# Fitting a minibinder to a four-helix bundle

The target was a four-helix bundle protein from the Bacteroidota/Chlorobiota group: MFLHFGTYTIMENEYDSFEDLWIWQEAMQICYEIYDCMKNCRDFKLRDQICDSSVSIPSNIAEGFELNTDRAFIRHLYISKGSGGELRTQLYVAIRQNYIPEIKGQQLVNRIKRLCAGIQNFITARKNNSHRKPT

The starting design was an 89-residue minibinder: MDKEEVEALKKAMKRYLKLLEKPDVDEDRAQLIFVDAGTNAYFKLEDEDPEFAAFIKNSEVTIYQAPPEEAKEIAIKVVKEILKYLDEQ

Structure prediction before any mutation:
Amino acid sequence: MFLHFGTYTIMENEYDSFEDLWIWQEAMQICYEIYDCMKNCRDFKLRDQICDSSVSIPSNIAEGFELNTDRAFIRHLYISKGSGGELRTQLYVAIRQNYIPEIKGQQLVNRIKRLCAGIQNFITARKNNSHRKPT
Amino acid sequence: MDKEEVEALKKAMKRYLKLLEKPDVDEDRAQLIFVDAGTNAYFKLEDEDPEFAAFIKNSEVTIYQAPPEEAKEIAIKVVKEILKYLDEQ
């Protein structure tokens, strides 16, 4: 009996990868809300920085996952978390300038904090798992 | 959590369970699916039921410390416990 028979099985479903991750889905929802909140902001420099940071979070999750090693995934998850810190900083500025209603802005800040904690959970999980592998 | 949020999380956990139960899912893939399921559930439950959320978080450690050949079975059992919890809400 060949144990390798399963290795030749074609994945019948599309690869369900970063799009299935909760951290990616949540990052995308935050990104959409950021674009909605900043749509009519006339401080174009801050708006562009906020929107870029919001896109960077899910983009790095996806890129790290597609590079298909724990090391690359962990590295890009740290970059995503860093972009989350940038976005929160920029949101505090936007709230202070009254570009975003204070209640909505604080809700977004809290959502990003939870997202970054979730990203850290994935980092921790993949670090623990990599200790069980040769590389 | 309101009733709609509970039902959405149940649907997600049922999907994670179906993925974990696929015969072609190895231990590494099972760990990834579980950390996704656990992270999703943990951050929705941490304020409402800190003790059950702690169970979820501790289960990640249990899976990592288990022999690799047992990791998938443990992940399945924990996701089933999350579903059982949600059914009682």

The target's site combined a helical stretch from Arg114 to Asn129, the loop at Arg132, and a neighboring patch around Tyr15 and Trp22. The binder laid its second helix across this surface, flanked by its first and third.

All structures and binding outcomes here came from computation, and none was measured. Each round edited the best design so far, called the parent.

## The second helix and its surroundings

In round 1, Q31D/Y64G was predicted to be neutral for binding. On the binder's second helix, Asp31 replaced glutamine's hydrogen bond to the target's Arg126 with a salt bridge. On the third, Gly64 gave up tyrosine's packing against the target's Ala125 and Asn128 and its backbone bond to Arg132. Gain and loss may have canceled, and the parent stayed.

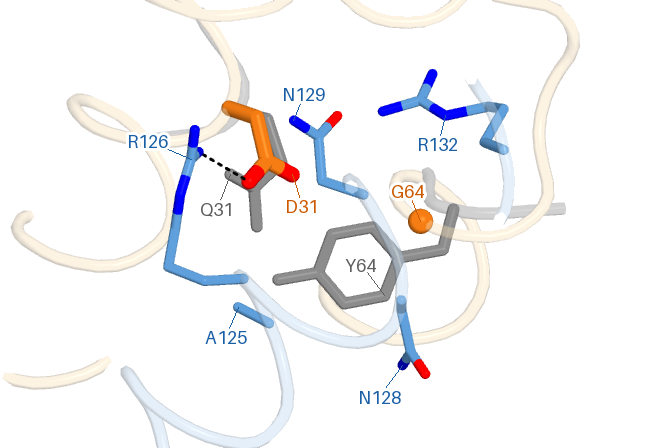
Q31D/Y64G near the target's Arg126, Asn128 and Arg132, with old side chains gray, new ones orange and target residues blue. Here and below, any dashes link polar atoms that lie close in one sampled model; the text goes by what most predictions agree on, which may be fewer bonds.

Once V35Y/E60L was introduced in round 2, the modelled interaction weakened sharply, and the binder could not be placed reliably. Its Val35 had nestled against the target's Phe122 and Ala125, while Glu60, on the third helix, had hydrogen-bonded to Asn121. Crowding by tyrosine or the loss of that bond could have been responsible.

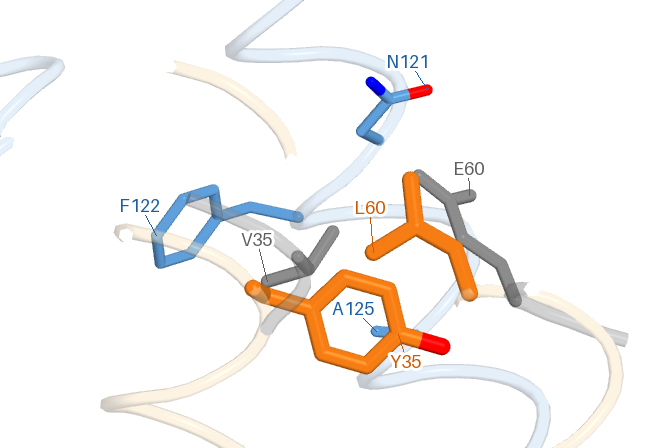
V35Y/E60L beside the target's Asn121, Phe122 and Ala125.

Round 3, L32K/A66K, likely made a far poorer binder than the parent, again without a dependable pose. The binder's Leu32 had leaned on the target's Phe122, and its loop residue Ala66 had grazed Arg132. Both lysines would bring positive charge toward an arginine-rich surface, a possible cause.

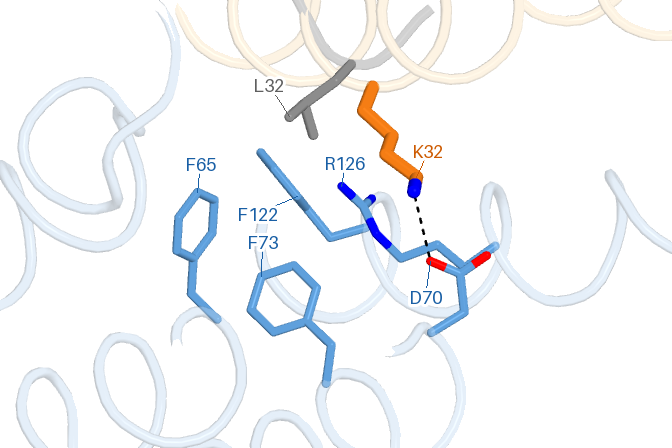
L32K among the target's Phe65, Phe73, Phe122 and Arg126.

In round 4, D2T/D24E was predicted to leave binding about the same. Both positions lay in binder loops and made no lasting contact before or after. A salt bridge appeared between the binder's Asp47 and the target's Arg114, but the parent stayed.

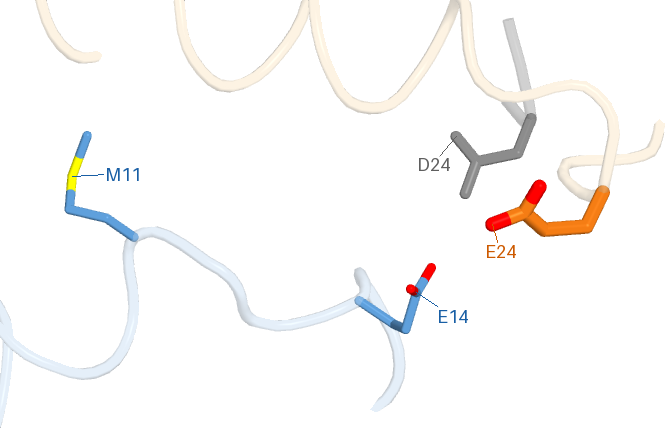
D24E near the target's Met11 and Glu14.

## Around the target's Asn121

With E60V in round 5, the computed interaction weakened. Valine still touched the target's Asn121 but could not hydrogen-bond to it as glutamate had. The binder's Glu46 and Asp47 gained salt bridges to the target's Arg114, yet these apparently could not replace a polar partner for the asparagine.

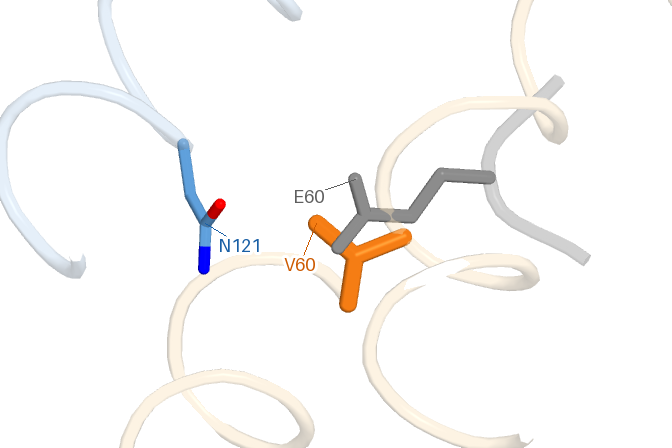
E60V next to the target's Asn121.

Round 6, V35A/F43M, likely gave a poorer binder. Its Ala35 kept the target's Phe122 but no longer reached Ala125. Farther along the second helix, Met43 preserved phenylalanine's contacts with the target's Trp22, Ala117 and Gly118 and added a backbone bond to Arg114. The shrunken side chain at 35 was the more obvious suspect, though this pair could not settle it.

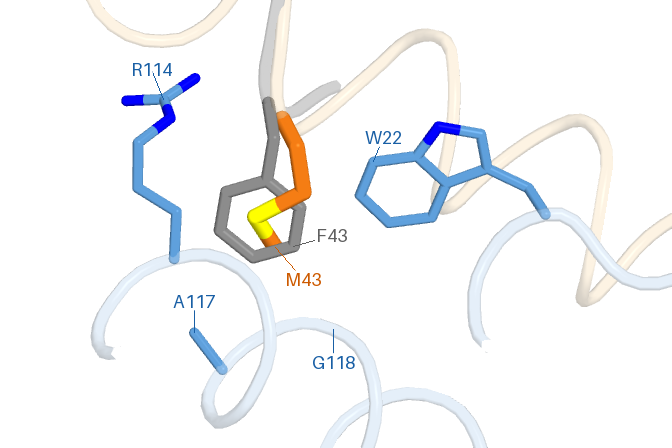
F43M against the target's Trp22, Arg114, Ala117 and Gly118.

## The flanking helices

In round 7, I63V was predicted to benefit binding, and it became the parent. Ile63, on the binder's third helix, had only brushed the target's Arg132, and the smaller valine made no persistent contact. The contacts did not explain the gain.

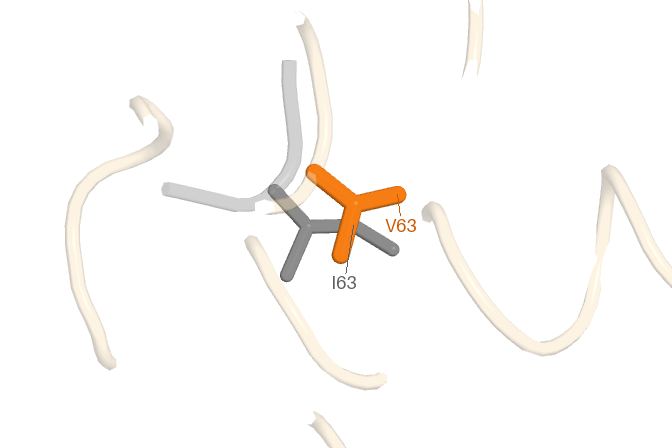
I63V, with no target residue close enough to be drawn.

Once L19A/Y64Q was introduced in round 8, the modelled interaction strengthened, and both edits were carried forward. On the binder's first helix, Ala19 kept the target's Tyr15 but let go of Glu14, which the binder's Lys22 now touched. Gln64 retained the backbone bond to the target's Arg132 and exchanged packing against Ala125 for a hydrogen bond to Asn128. Two amides pair naturally, but neither edit was tested alone.

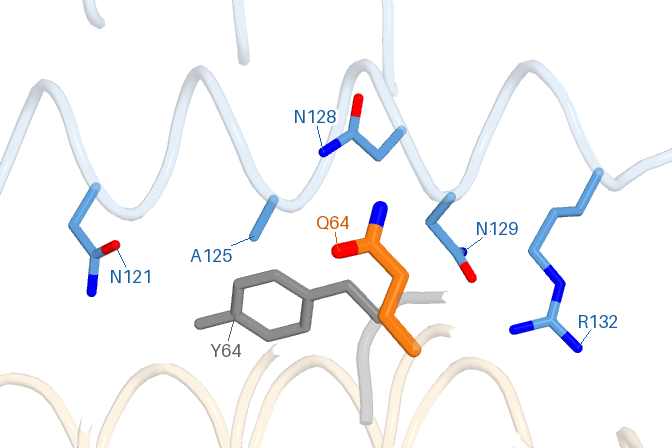
Y64Q near the target's Ala125, Asn128 and Arg132.

## The aromatic patch at Trp22 and Phe122

Round 9, L32R/F43W, likely made a far poorer binder, and the pose shifted. The binder's Arg32 left the target's Phe122, hydrogen-bonded to Asn68 and sat close to the like-charged Arg126. Trp43 kept phenylalanine's partners and also reached the target's Arg114, while the binder's Asp28 lost its salt bridge to Arg126. As in round 3, positive charge at 32 was a plausible cause, though the larger ring could have contributed.

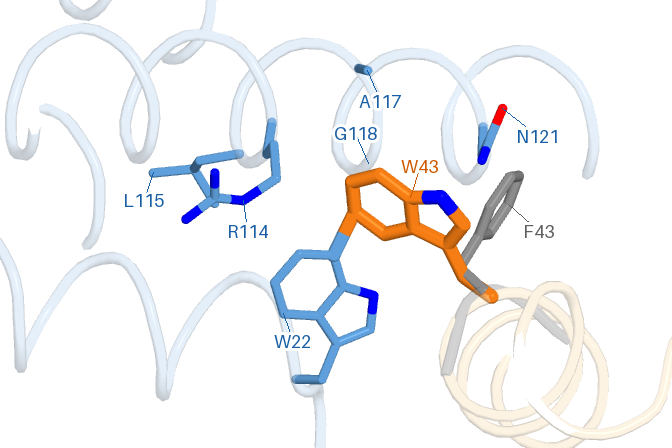
F43W by the target's Trp22, Arg114, Ala117 and Gly118, with the old binder laid onto the new pose.

In round 10, T39Q was predicted to be detrimental. The binder's Thr39 had fitted among the target's Trp22, Gly118 and Phe122 while hydrogen-bonding to Asn121. Glutamine kept that bond and Trp22 but lost the other two, and the binder's Glu60 lost its own bond to Asn121. The space seemed to suit a short, branched side chain.

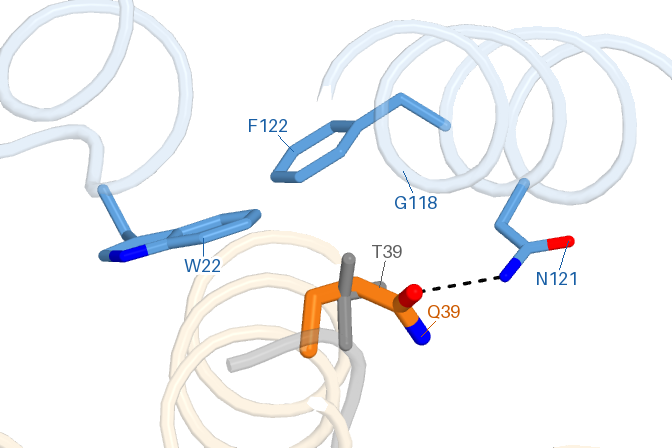
T39Q among the target's Trp22, Gly118, Asn121 and Phe122.

After N40E/K44R in round 11, the computed interaction persisted about unaltered, so the parent stayed. On the binder's second helix, Glu40 rested against the target's Trp22 as asparagine had, and Arg44 skimmed it as lysine had. The ring's contacts apparently tolerated either set of polar neighbors.

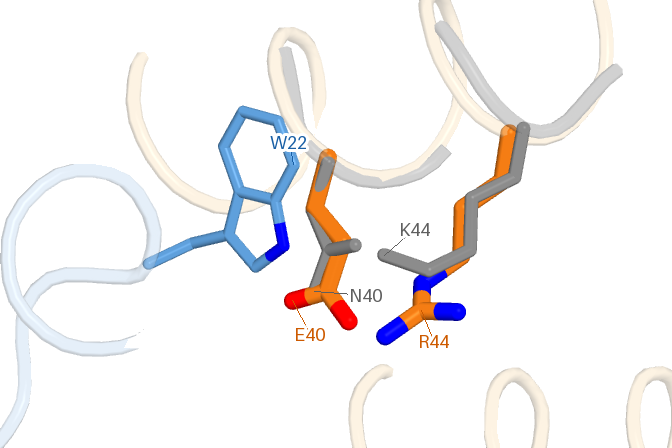
N40E/K44R beside the target's Trp22.

Round 12, V35I/K44L, was likely on par with the parent and was not kept. The binder's Ile35 covered the target's Phe122 and Ala125 just as valine had, suggesting room for one more carbon. Leu44 gave up only a glancing contact with the target's Trp22.

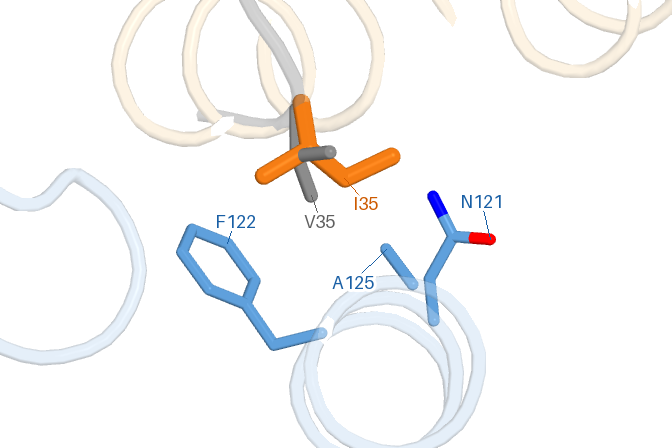
V35I near the target's Asn121, Phe122 and Ala125.

## Positions facing Tyr15 and Asn121

In round 13, A19S/E60I was predicted to harm binding. The binder's Ser19 still met the target's Tyr15, but Ile60 lost the bond to Asn121 and only grazed Ala125. This echoed round 5, although serine could have shared the blame.

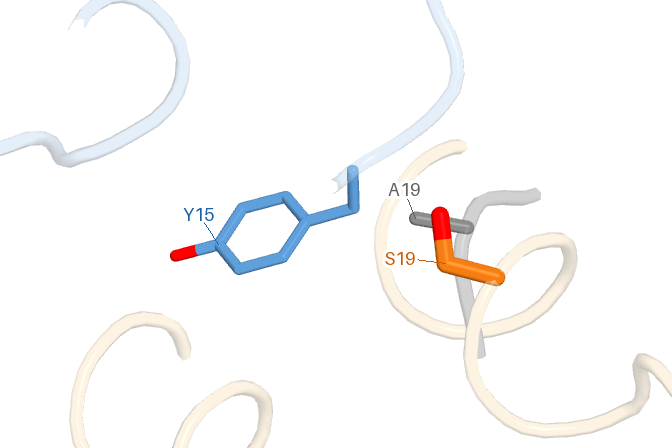
A19S beside the target's Tyr15.

Once E60F was introduced in round 14, the modelled interaction weakened. The ring made only faint contact with the target's Asn121, and the binder's Asp36 lost its hold on Tyr15. Small or large, nonpolar side chains seemed unable to stand in for glutamate's hydrogen bond.

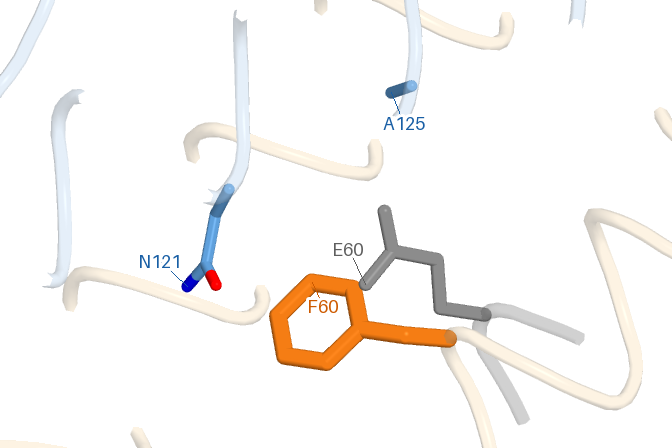
E60F near the target's Asn121 and Ala125.

## Along the second helix

Round 15, F43M alone, likely matched the parent, which stayed. Methionine lay against the target's Trp22, Ala117 and Gly118 as phenylalanine had. This shallow surface appeared to accept a sizable hydrophobic group whether or not it was aromatic.

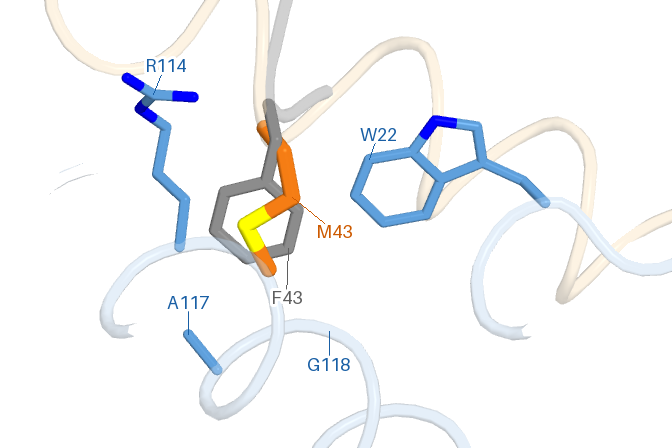
F43M facing the target's Trp22, Ala117 and Gly118.

In round 16, V35A alone was predicted to be detrimental. Alanine again fell short of the target's Ala125, and the binder's Thr39 again lost Phe122. Together with round 15, this pointed to V35A as the cost in round 6, probably because it left a hydrophobic space underfilled.

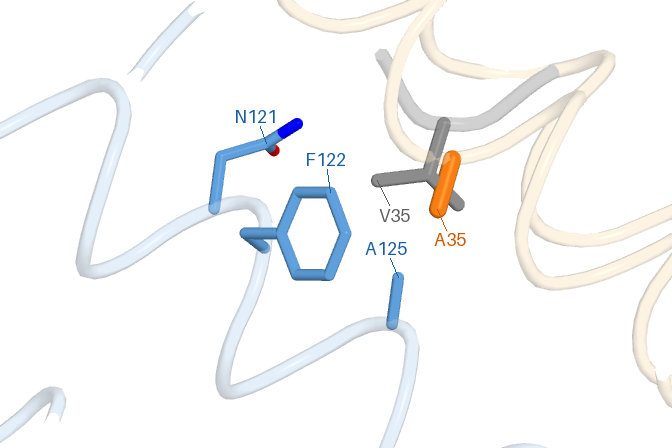
V35A beside the target's Phe122 and Ala125.

With D28F in round 17, the computed interaction weakened. The binder's Asp28 had formed salt bridges with the target's Arg126 and Lys133 and a hydrogen bond to Asn129. Phenylalanine merely lay against Arg126. Removing the charge ended a close approach to the target's like-charged Asp70, but the lost attractions apparently mattered more.

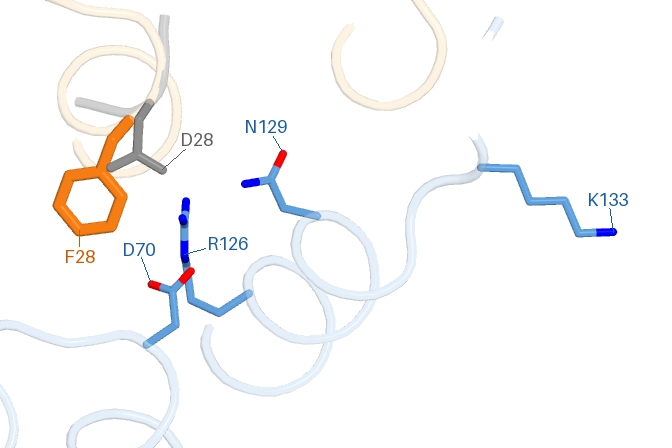
D28F among the target's Asp70, Arg126, Asn129 and Lys133.

Round 18, D36A/E60L, likely made a far poorer binder, with no trustworthy pose. The binder's Asp36 had hydrogen-bonded to the target's Tyr15 and the backbone of Trp22 while touching Leu21 and Phe122. Alanine's methyl group could make neither bond, and leucine removed the partner for the target's Asn121. Since E60L also featured in round 2, the share owed to D36A remained uncertain.

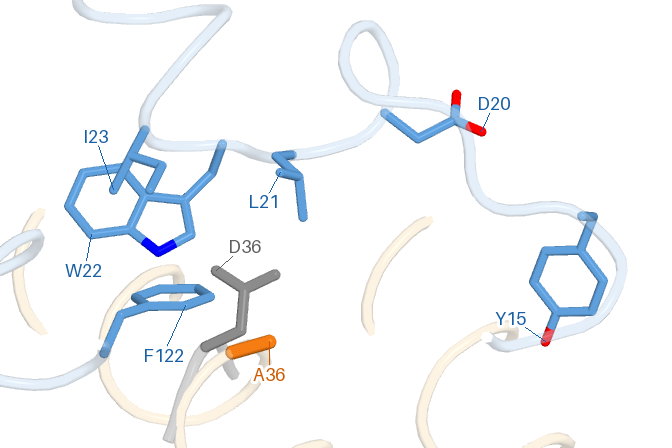
D36A near the target's Tyr15, Leu21, Trp22 and Phe122.

In round 19, Q31H/A71I was predicted to benefit binding, and both edits were kept. The binder's His31 preserved glutamine's hydrogen bond to the target's Arg126 and its contact with Asn129. It traded a bond to Ala125's backbone for packing against Ala125 and Arg126. On the binder's fourth helix, Ile71 lightly reached the target's Asn129 and Arg132, where alanine had made no lasting contact. A flat ring that also hydrogen-bonds may have suited this edge, but the credit could not be divided.

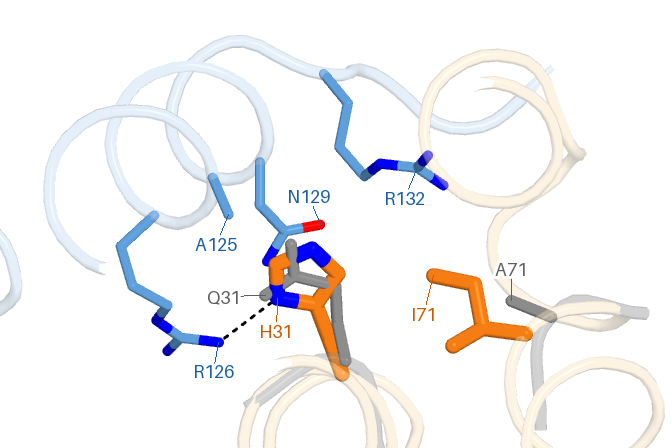
Q31H/A71I by the target's Ala125, Arg126, Asn129 and Arg132.

## What the target wants

The best design carried L19A/Q31H/I63V/Y64Q/A71I and was predicted to bind far better than the start, with a confidently modelled interface: MDKEEVEALKKAMKRYLKALEKPDVDEDRAHLIFVDAGTNAYFKLEDEDPEFAAFIKNSEVTVQQAPPEEIKEIAIKVVKEILKYLDEQ

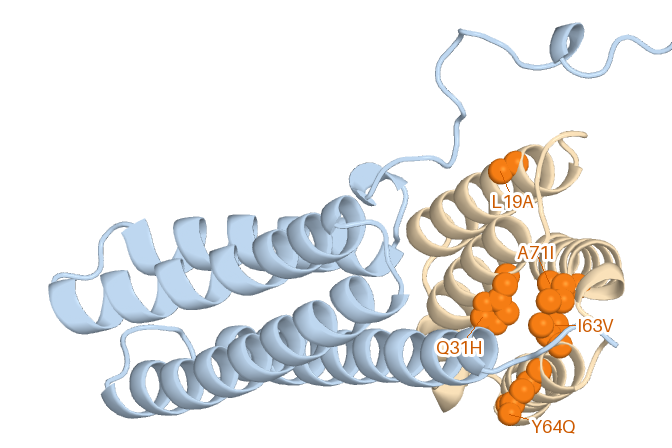
The final complex, with the target pale blue, the binder pale orange and side chains that differ from the start as orange spheres.

The predictions favored a closely fitted second helix: valine or isoleucine at binder position 35 against the target's Phe122 and Ala125, compact threonine at 39, and phenylalanine or methionine at 43 over Ala117 and Gly118. Leucine at 32 and aspartate at 36 looked worth keeping, though they were only changed in pairs.

Around that core, they favored polar partners: the binder's Asp28 for the target's Arg126, and its Glu60 for Asn121. His31 and Gln64 suited the edge near the target's Arg126 and Asn128, arriving alongside Ile71 and Ala19 respectively, while Val63 helped for unclear reasons. Binder positions 2, 24, 40 and 44 seemed tolerant.

The predictions argued against nonpolar residues at binder position 60, phenylalanine at 28, alanine at 35 and glutamine at 39. Less certainly, they also disfavored positive charge at 32 and bulky rings such as tyrosine at 35 or tryptophan at 43.